# Fitting a nanobody to a helical patch on a transglycosylase SLT domain

The site on this target, a transglycosylase SLT domain-containing protein from Gammaproteobacteria, mixes tyrosines and aliphatic side chains with charged groups across helices and loops. A binder has to cover the nonpolar surface while leaving the nearby charges either hydrated or paired.

Target sequence: MKGVAFGISLSLIPLSSMAADCFDMAGRDYKIDPDLLRAISWQESRFKIDAIGRNPVTGYGSGLMQIDSQHFNELSRYGIKPDHLLSDACLNIYTGAYYLAQA

Starting nanobody: QVQLVESGGGLVQAGDSLRLACAASGITSSILEMGWFRQAPGKEREYIARIFIAFGSIYYADSVKGRYTISRDNAKNTAYLQMNSLKPEDTANYYCAAKRRSNTKTNFGSFDYWGQGTQVTVSS

In silico complex, binder last:
Amino acid sequence: MKGVAFGISLSLIPLSSMAADCFDMAGRDYKIDPDLLRAISWQESRFKIDAIGRNPVTGYGSGLMQIDSQHFNELSRYGIKPDHLLSDACLNIYTGAYYLAQA
Amino acid sequence: QVQLVESGGGLVQAGDSLRLACAASGITSSILEMGWFRQAPGKEREYIARIFIAFGSIYYADSVKGRYTISRDNAKNTAYLQMNSLKPEDTANYYCAAKRRSNTKTNFGSFDYWGQGTQVTVSS
């Protein structure tokens, strides 16, 4: 007689395997603890790649790391458009890691 | 610590194709990105394309709308720019650029190393 098996299906926060790898890669490349990058992304966007966080005074944050719209003019001059930050998880994570490393 | 040498420029006719190469040497394992820019006489330098080495993402300027393709040969540390359906307005000096992992403060979108350029001239 078989016992009752509990099937626990926890719906964890959706995160693509590509994005998960990029926290590790960006942490390696910028010398930042990848778990700090993950914690920031959770706090900022709940791991939602296309999140928009409104700033009621000056602008908004975009994507996983909530890249501040104040950077967009400079990024665009070198070919990084705001839409890229909402569609490319790895680009967003690397952008966030870069600005964090600058501090 | 990184040196970039462009090649493949020349004089072509409208509608032709041309392939530029950018050979990187020096401490190439630290390169995070490679890209292409161009500058026509009397104009500011214009972004064309970039490739992110670690995650493979590729982006293009709207002005080259699917006519240009950037690629990279990891074994040779060489980036390529395939330019198809060339127009007279594509006439410019074409520069290769590279960004390495931080040794200096730069903005994220900028590049640290630049080649000397290769001239592309498209006649009508």

Numbering is sequential along each chain, with no antibody scheme. All structures and outcomes are computed rather than measured, with each effect judged by comparing predicted interfaces.

At the start, binder F108 in CDR3 lies against target L75, I80, L91, Y94, T95 and Y98. In CDR2, binder F52 and F55 share target L91, while binder S57 and Y59 hydrogen-bond to target D88. Each variant is built on the running best and compared with it.

## 1. G109D

G109D in CDR3 is predicted to diminish binding sharply. The glycine grazes target L75, Y78 and I80, whereas the aspartate variant cannot be placed reliably. A carboxylate probably finds little room or compensation among these largely nonpolar neighbours. The starting design stays.

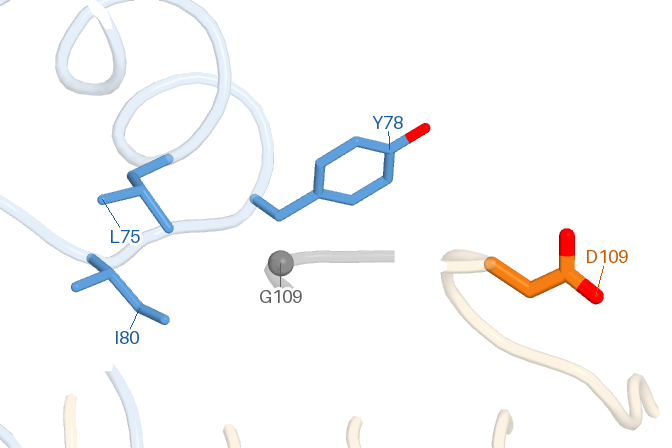
G109D laid onto the earlier pose near target L75, Y78 and I80, with the old side chain gray, the new one orange and target residues blue. Here and below, any dashes link polar atoms that lie close in one sampled model; some don't hold up in repeat predictions, and the text doesn't count them.

## 2. R100D

With R100D in CDR3, predicted affinity increases. Neither residue touches the target consistently. Binder R101 stops packing against target D29, and binder N107 loses its packing with target E74 and its backbone hydrogen bond to target Y98. These losses do not explain the gain. R100D enters the running best.

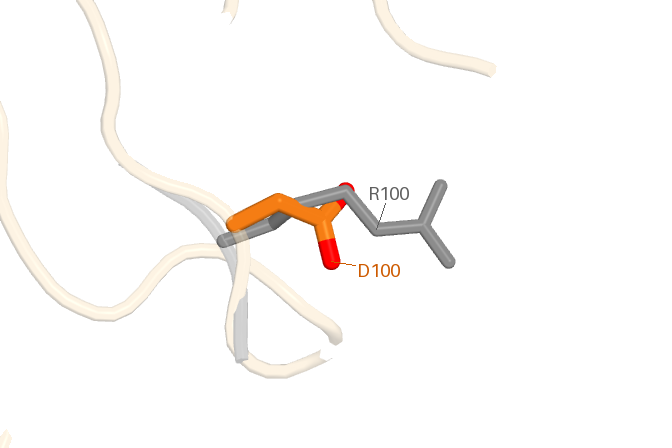
R100D, with the old binder laid onto the new pose and no target residue close enough to draw.

## 3. S29D

S29D in the binder's CDR1 leaves predicted affinity essentially unchanged. The position has no lasting target contact in either form. Binder N107 regains contacts with target E74 and Y98, without evident benefit, and the serine stays.

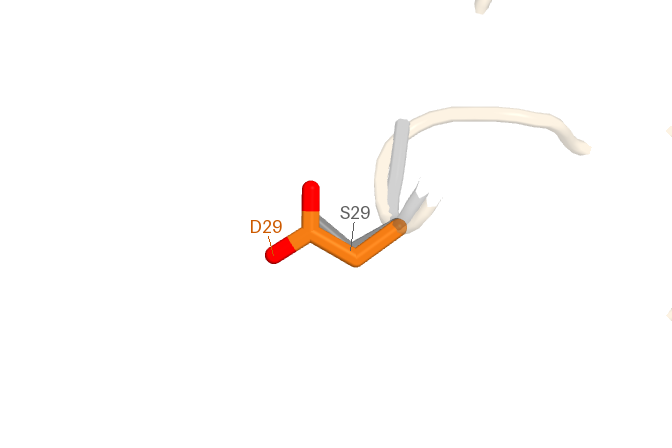
S29D, with the old binder laid onto the new pose and no target residue within drawing range.

## 4. I58T and T106V

Together, I58T in CDR2 and T106V in CDR3 are predicted to boost binding. Binder position 58 has no stable contact before or after. Where T106 only brushes target Y98, V106 makes backbone hydrogen bonds to target Y98 and Q102. Valine may help position the main chain, although neither change is isolated. Both carry forward.

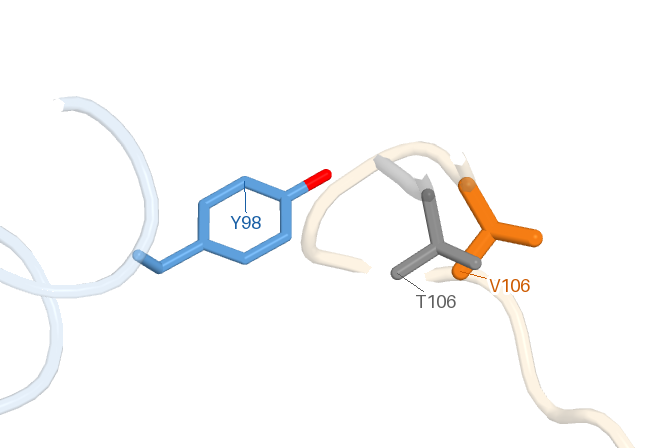
T106V beside target Y98, with the old binder laid onto the new pose.

## 5. R101K and V106L

Predicted affinity decreases steeply with R101K and V106L in CDR3. Lysine keeps the salt bridge to target D29 and avoids arginine's close approach to the positive target R28. Leucine retains the backbone hydrogen bond to target Y98 but loses the one to target Q102. That loss may contribute, though either change could be responsible. Neither is kept.

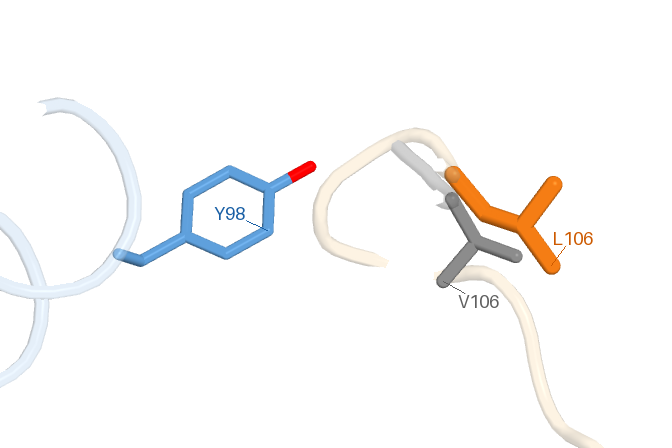
V106L beside target Y98.

## 6. Y59I and N107E

Pairing Y59I in CDR2 with N107E in CDR3 is predicted to diminish binding. Binder Y59 rests against target I80, H84 and L91 and hydrogen-bonds to D88. Isoleucine, which has no hydroxyl, reaches only target G79 and I80. Binder E107 trades the backbone bond to target Y98 for packing and a hydrogen bond with target Y78, while binder Y47 loses its bond to that residue's backbone. The missing tyrosine contacts are one plausible cost, and the running best stands.

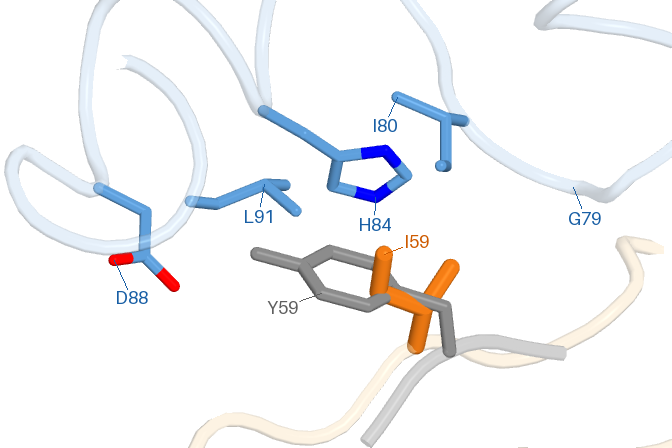
Y59I with target G79, I80, H84, D88 and L91.

## 7. N107I

N107I alone makes little difference to predicted affinity. The backbone hydrogen bond to target Y98 gives way to packing against target L75, T95 and Y98, and the pose shifts. Binder L32 moves from target D29 to Y94, binder F55 reaches target C22, and binder Y47 leaves target Y78. Gains and losses appear to cancel, and the change is not retained.

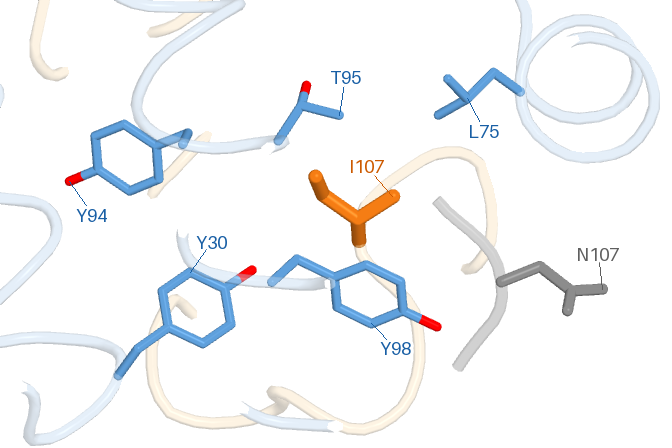
N107I among target Y30, L75, Y94, T95 and Y98, with the old binder laid onto the new pose.

## 8. I53V and N107L

Predicted affinity increases when I53V in CDR2 accompanies N107L. Binder position 53 makes no steady contact either way. L107 replaces asparagine's backbone bond with packing against target E74, L75, Y78 and Y98, and binder L32, F55 and Y47 rearrange much as in variant 7.

Leucine branches farther from the backbone than isoleucine and may fit better between the two tyrosines, but I53V could also contribute. Both join the running best.

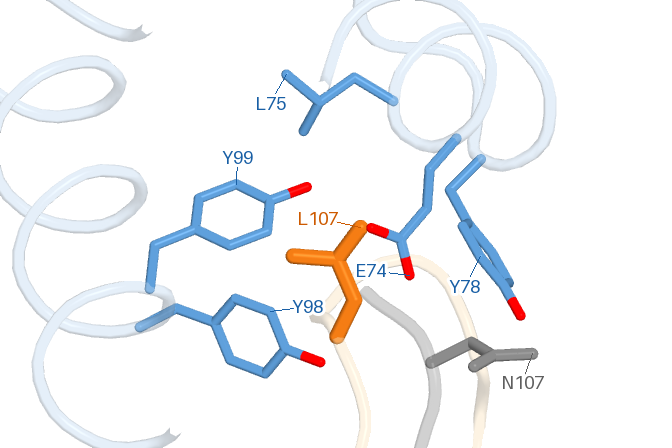
N107L among target E74, L75, Y78, Y98 and Y99, with the old binder laid onto the new pose.

## 9. V106L and L107W

V106L with L107W is predicted to diminish binding greatly. Tryptophan touches the same target residues as L107, and both new residues form backbone hydrogen bonds to target Y98. However, binder L32 returns from target Y94 to D29, and binder F55 and Y59 lose packing with target C22 and D88, respectively. The added bulk may unsettle the rest of the interface. The pair is discarded.

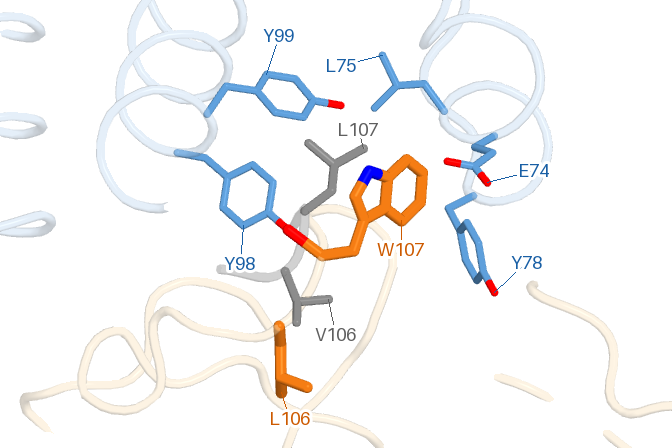
L107W and V106L near target E74, L75, Y78, Y98 and Y99, with the old binder laid onto the new pose.

## 10. S102E

With S102E in CDR3, predicted affinity holds about level. Serine has no regular target partner, whereas glutamate forms a salt bridge with target K31. The attraction may do no more than repay the cost of partly dehydrating both charges. The running best keeps serine.

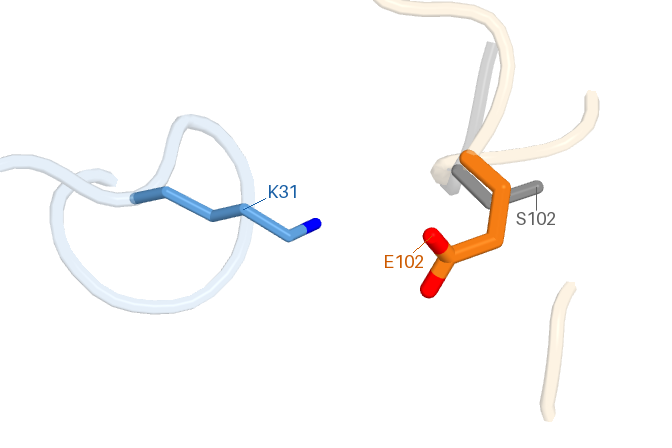
S102E beside target K31.

## 11. F55V and F108Q

Combining F55V and F108Q brings a large decrease in predicted affinity. Binder F55 covers target C22, C90, L91 and Y94, while binder F108 covers target I80, L91, Y94 and T95. Without the two rings, no dependable pose emerges. This suggests that at least one anchors the nonpolar patch, and both phenylalanines stay.

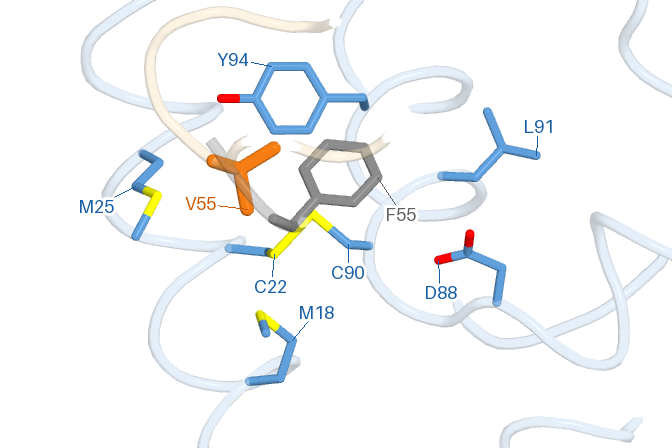
F55V with target M18, C22, M25, D88, C90, L91 and Y94.

## 12. R50V and G109F

R50V in CDR2 and G109F in CDR3 are jointly predicted to diminish binding severely. Valine loses arginine's hydrogen bond to the backbone of target Y78. Binder F109 packs against that tyrosine, while binder L107 loses target E74 and binder T104 loses its backbone bond to target Q102. The missing arginine, crowding at position 109, or both could account for the result. Neither change carries forward.

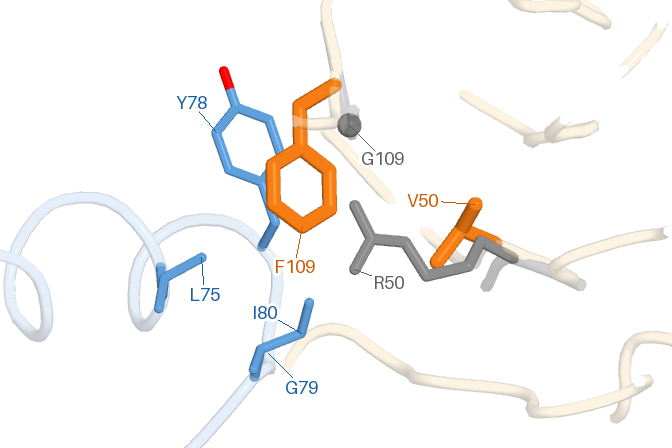
G109F and R50V near target L75, Y78, G79 and I80.

## 13. L32V and K105R

For L32V in CDR1 plus K105R in CDR3, predicted affinity decreases sharply. Leucine lies against target Y94, but the shorter valine merely skims target D29. Arginine forms a backbone hydrogen bond to target Y98, which lysine hardly touches. Binder F55, R101 and T104 lose contacts with target C22, D29 and Q102, respectively. These scattered losses may outweigh the new contacts, and the variant is set aside.

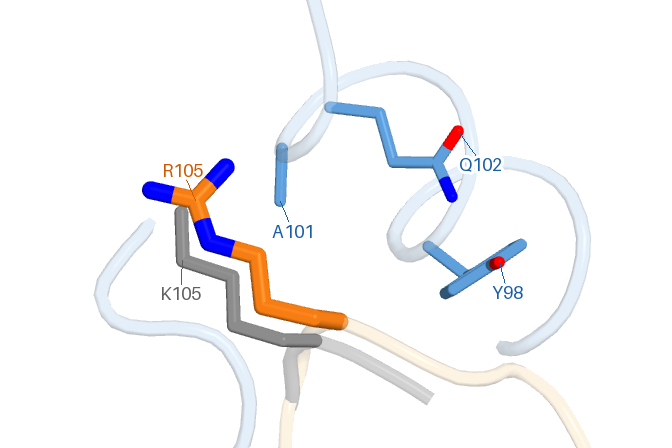
K105R near target Y98, A101 and Q102.

## 14. E33G

E33G in CDR1 is predicted to boost binding. Neither residue holds a target contact. Binder R50 moves its hydrogen bond from the backbone of target Y78 to that of G79. Binder F55 trades target L91 for M25, and binder Y59 trades target H84 for G79. Removing the glutamate may let CDR2 settle differently, though the contacts give no direct explanation. This variant becomes the running best.

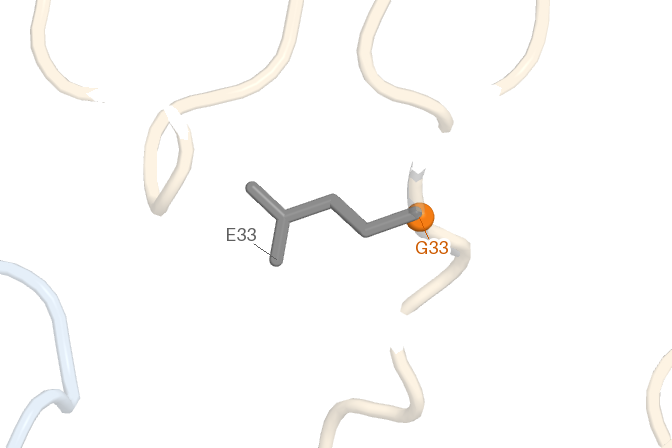
E33G, with no target residue near enough to draw.

## 15. F108W

F108W produces a large decrease in predicted affinity. Tryptophan keeps target I80, L91, Y94 and T95 and adds a hydrogen bond to T95, but loses target Y98. Binder F52, V106 and L107 also lose packing with target L91, Y78 and E74, respectively. The larger ring seems to disturb a close fit, and phenylalanine remains.

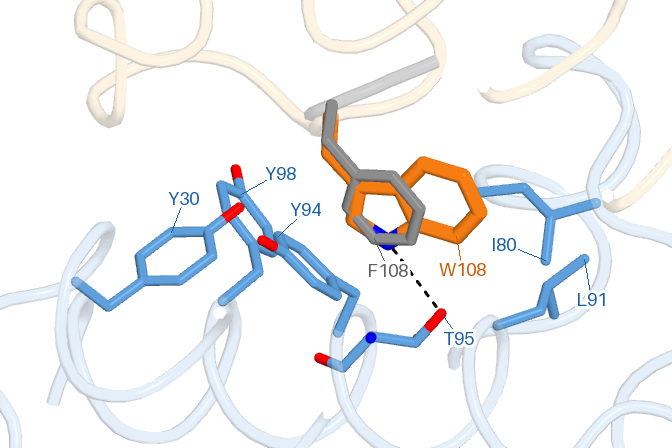
F108W among target Y30, I80, L91, Y94, T95 and Y98.

## 16. V53I and L107D

V53I with L107D is predicted to diminish binding drastically. The variant has no trustworthy pose, so its contacts are unknown. V53I restores a residue tolerated in earlier designs, which makes aspartate the likelier cause: it puts a short, charged side chain where leucine meets target L75, Y78, Y98 and the acidic E74. Neither change is kept.

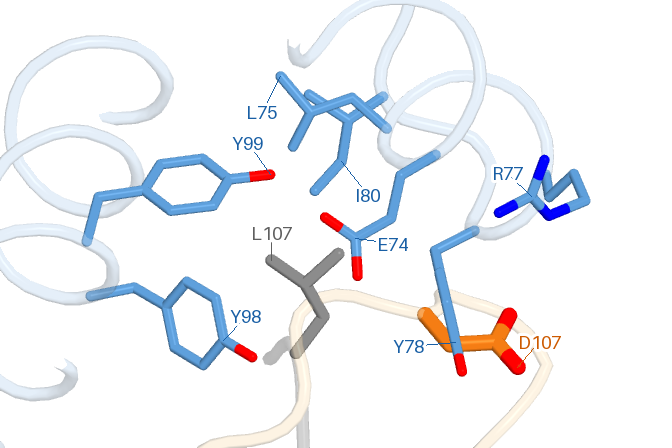
L107D laid onto the earlier pose near target E74, L75, R77, Y78, I80, Y98 and Y99.

## The final design and what the target favors

The overall best is variant 14, carrying E33G, I53V, I58T, R100D, T106V and N107L. Its interface is modelled with confidence, and its predicted binding is far better than that of the start.

Final sequence: QVQLVESGGGLVQAGDSLRLACAASGITSSILGMGWFRQAPGKEREYIARIFVAFGSTYYADSVKGRYTISRDNAKNTAYLQMNSLKPEDTANYYCAAKDRSNTKVLFGSFDYWGQGTQVTVSS

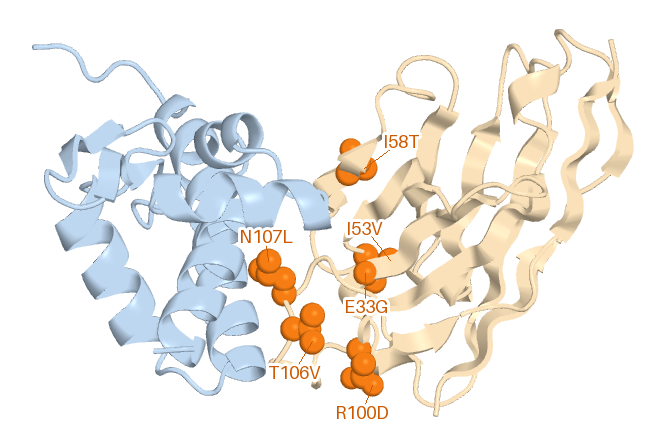
The final complex, with the target pale blue, the binder pale orange and side chains that differ from the start as orange spheres.

The predictions favor a nonpolar core of well-matched size. Binder F108 covers target I80, L91, Y94, T95 and Y98, with binder L107 alongside on target E74, L75, Y78 and Y98. The binder's aromatic F52 and F55 and aliphatic L32 extend the cover around target L91 and Y94, while binder Y47, V106 and S110 meet target Y78 and binder Y59 meets target G79 and K81.

Polar contacts surround this core: binder R50 bonds to the backbone of target G79, binder S57 to target D88, binder R101 to target D29, and the backbone of binder T104 to target Q102. Aspartate at binder position 100 and glycine at 33 are each favored despite making no steady contact.

The predictions argue against tryptophan at binder position 108 and aspartate in place of G109. On the weaker evidence of paired changes, they also disfavor acids or tryptophan at 107, leucine at 106, glutamine at 108, phenylalanine at 109, and smaller side chains at 32, 50, 55 and 59. An added hydrogen bond or salt bridge does not by itself ensure higher predicted affinity, so the packing around it is worth preserving first.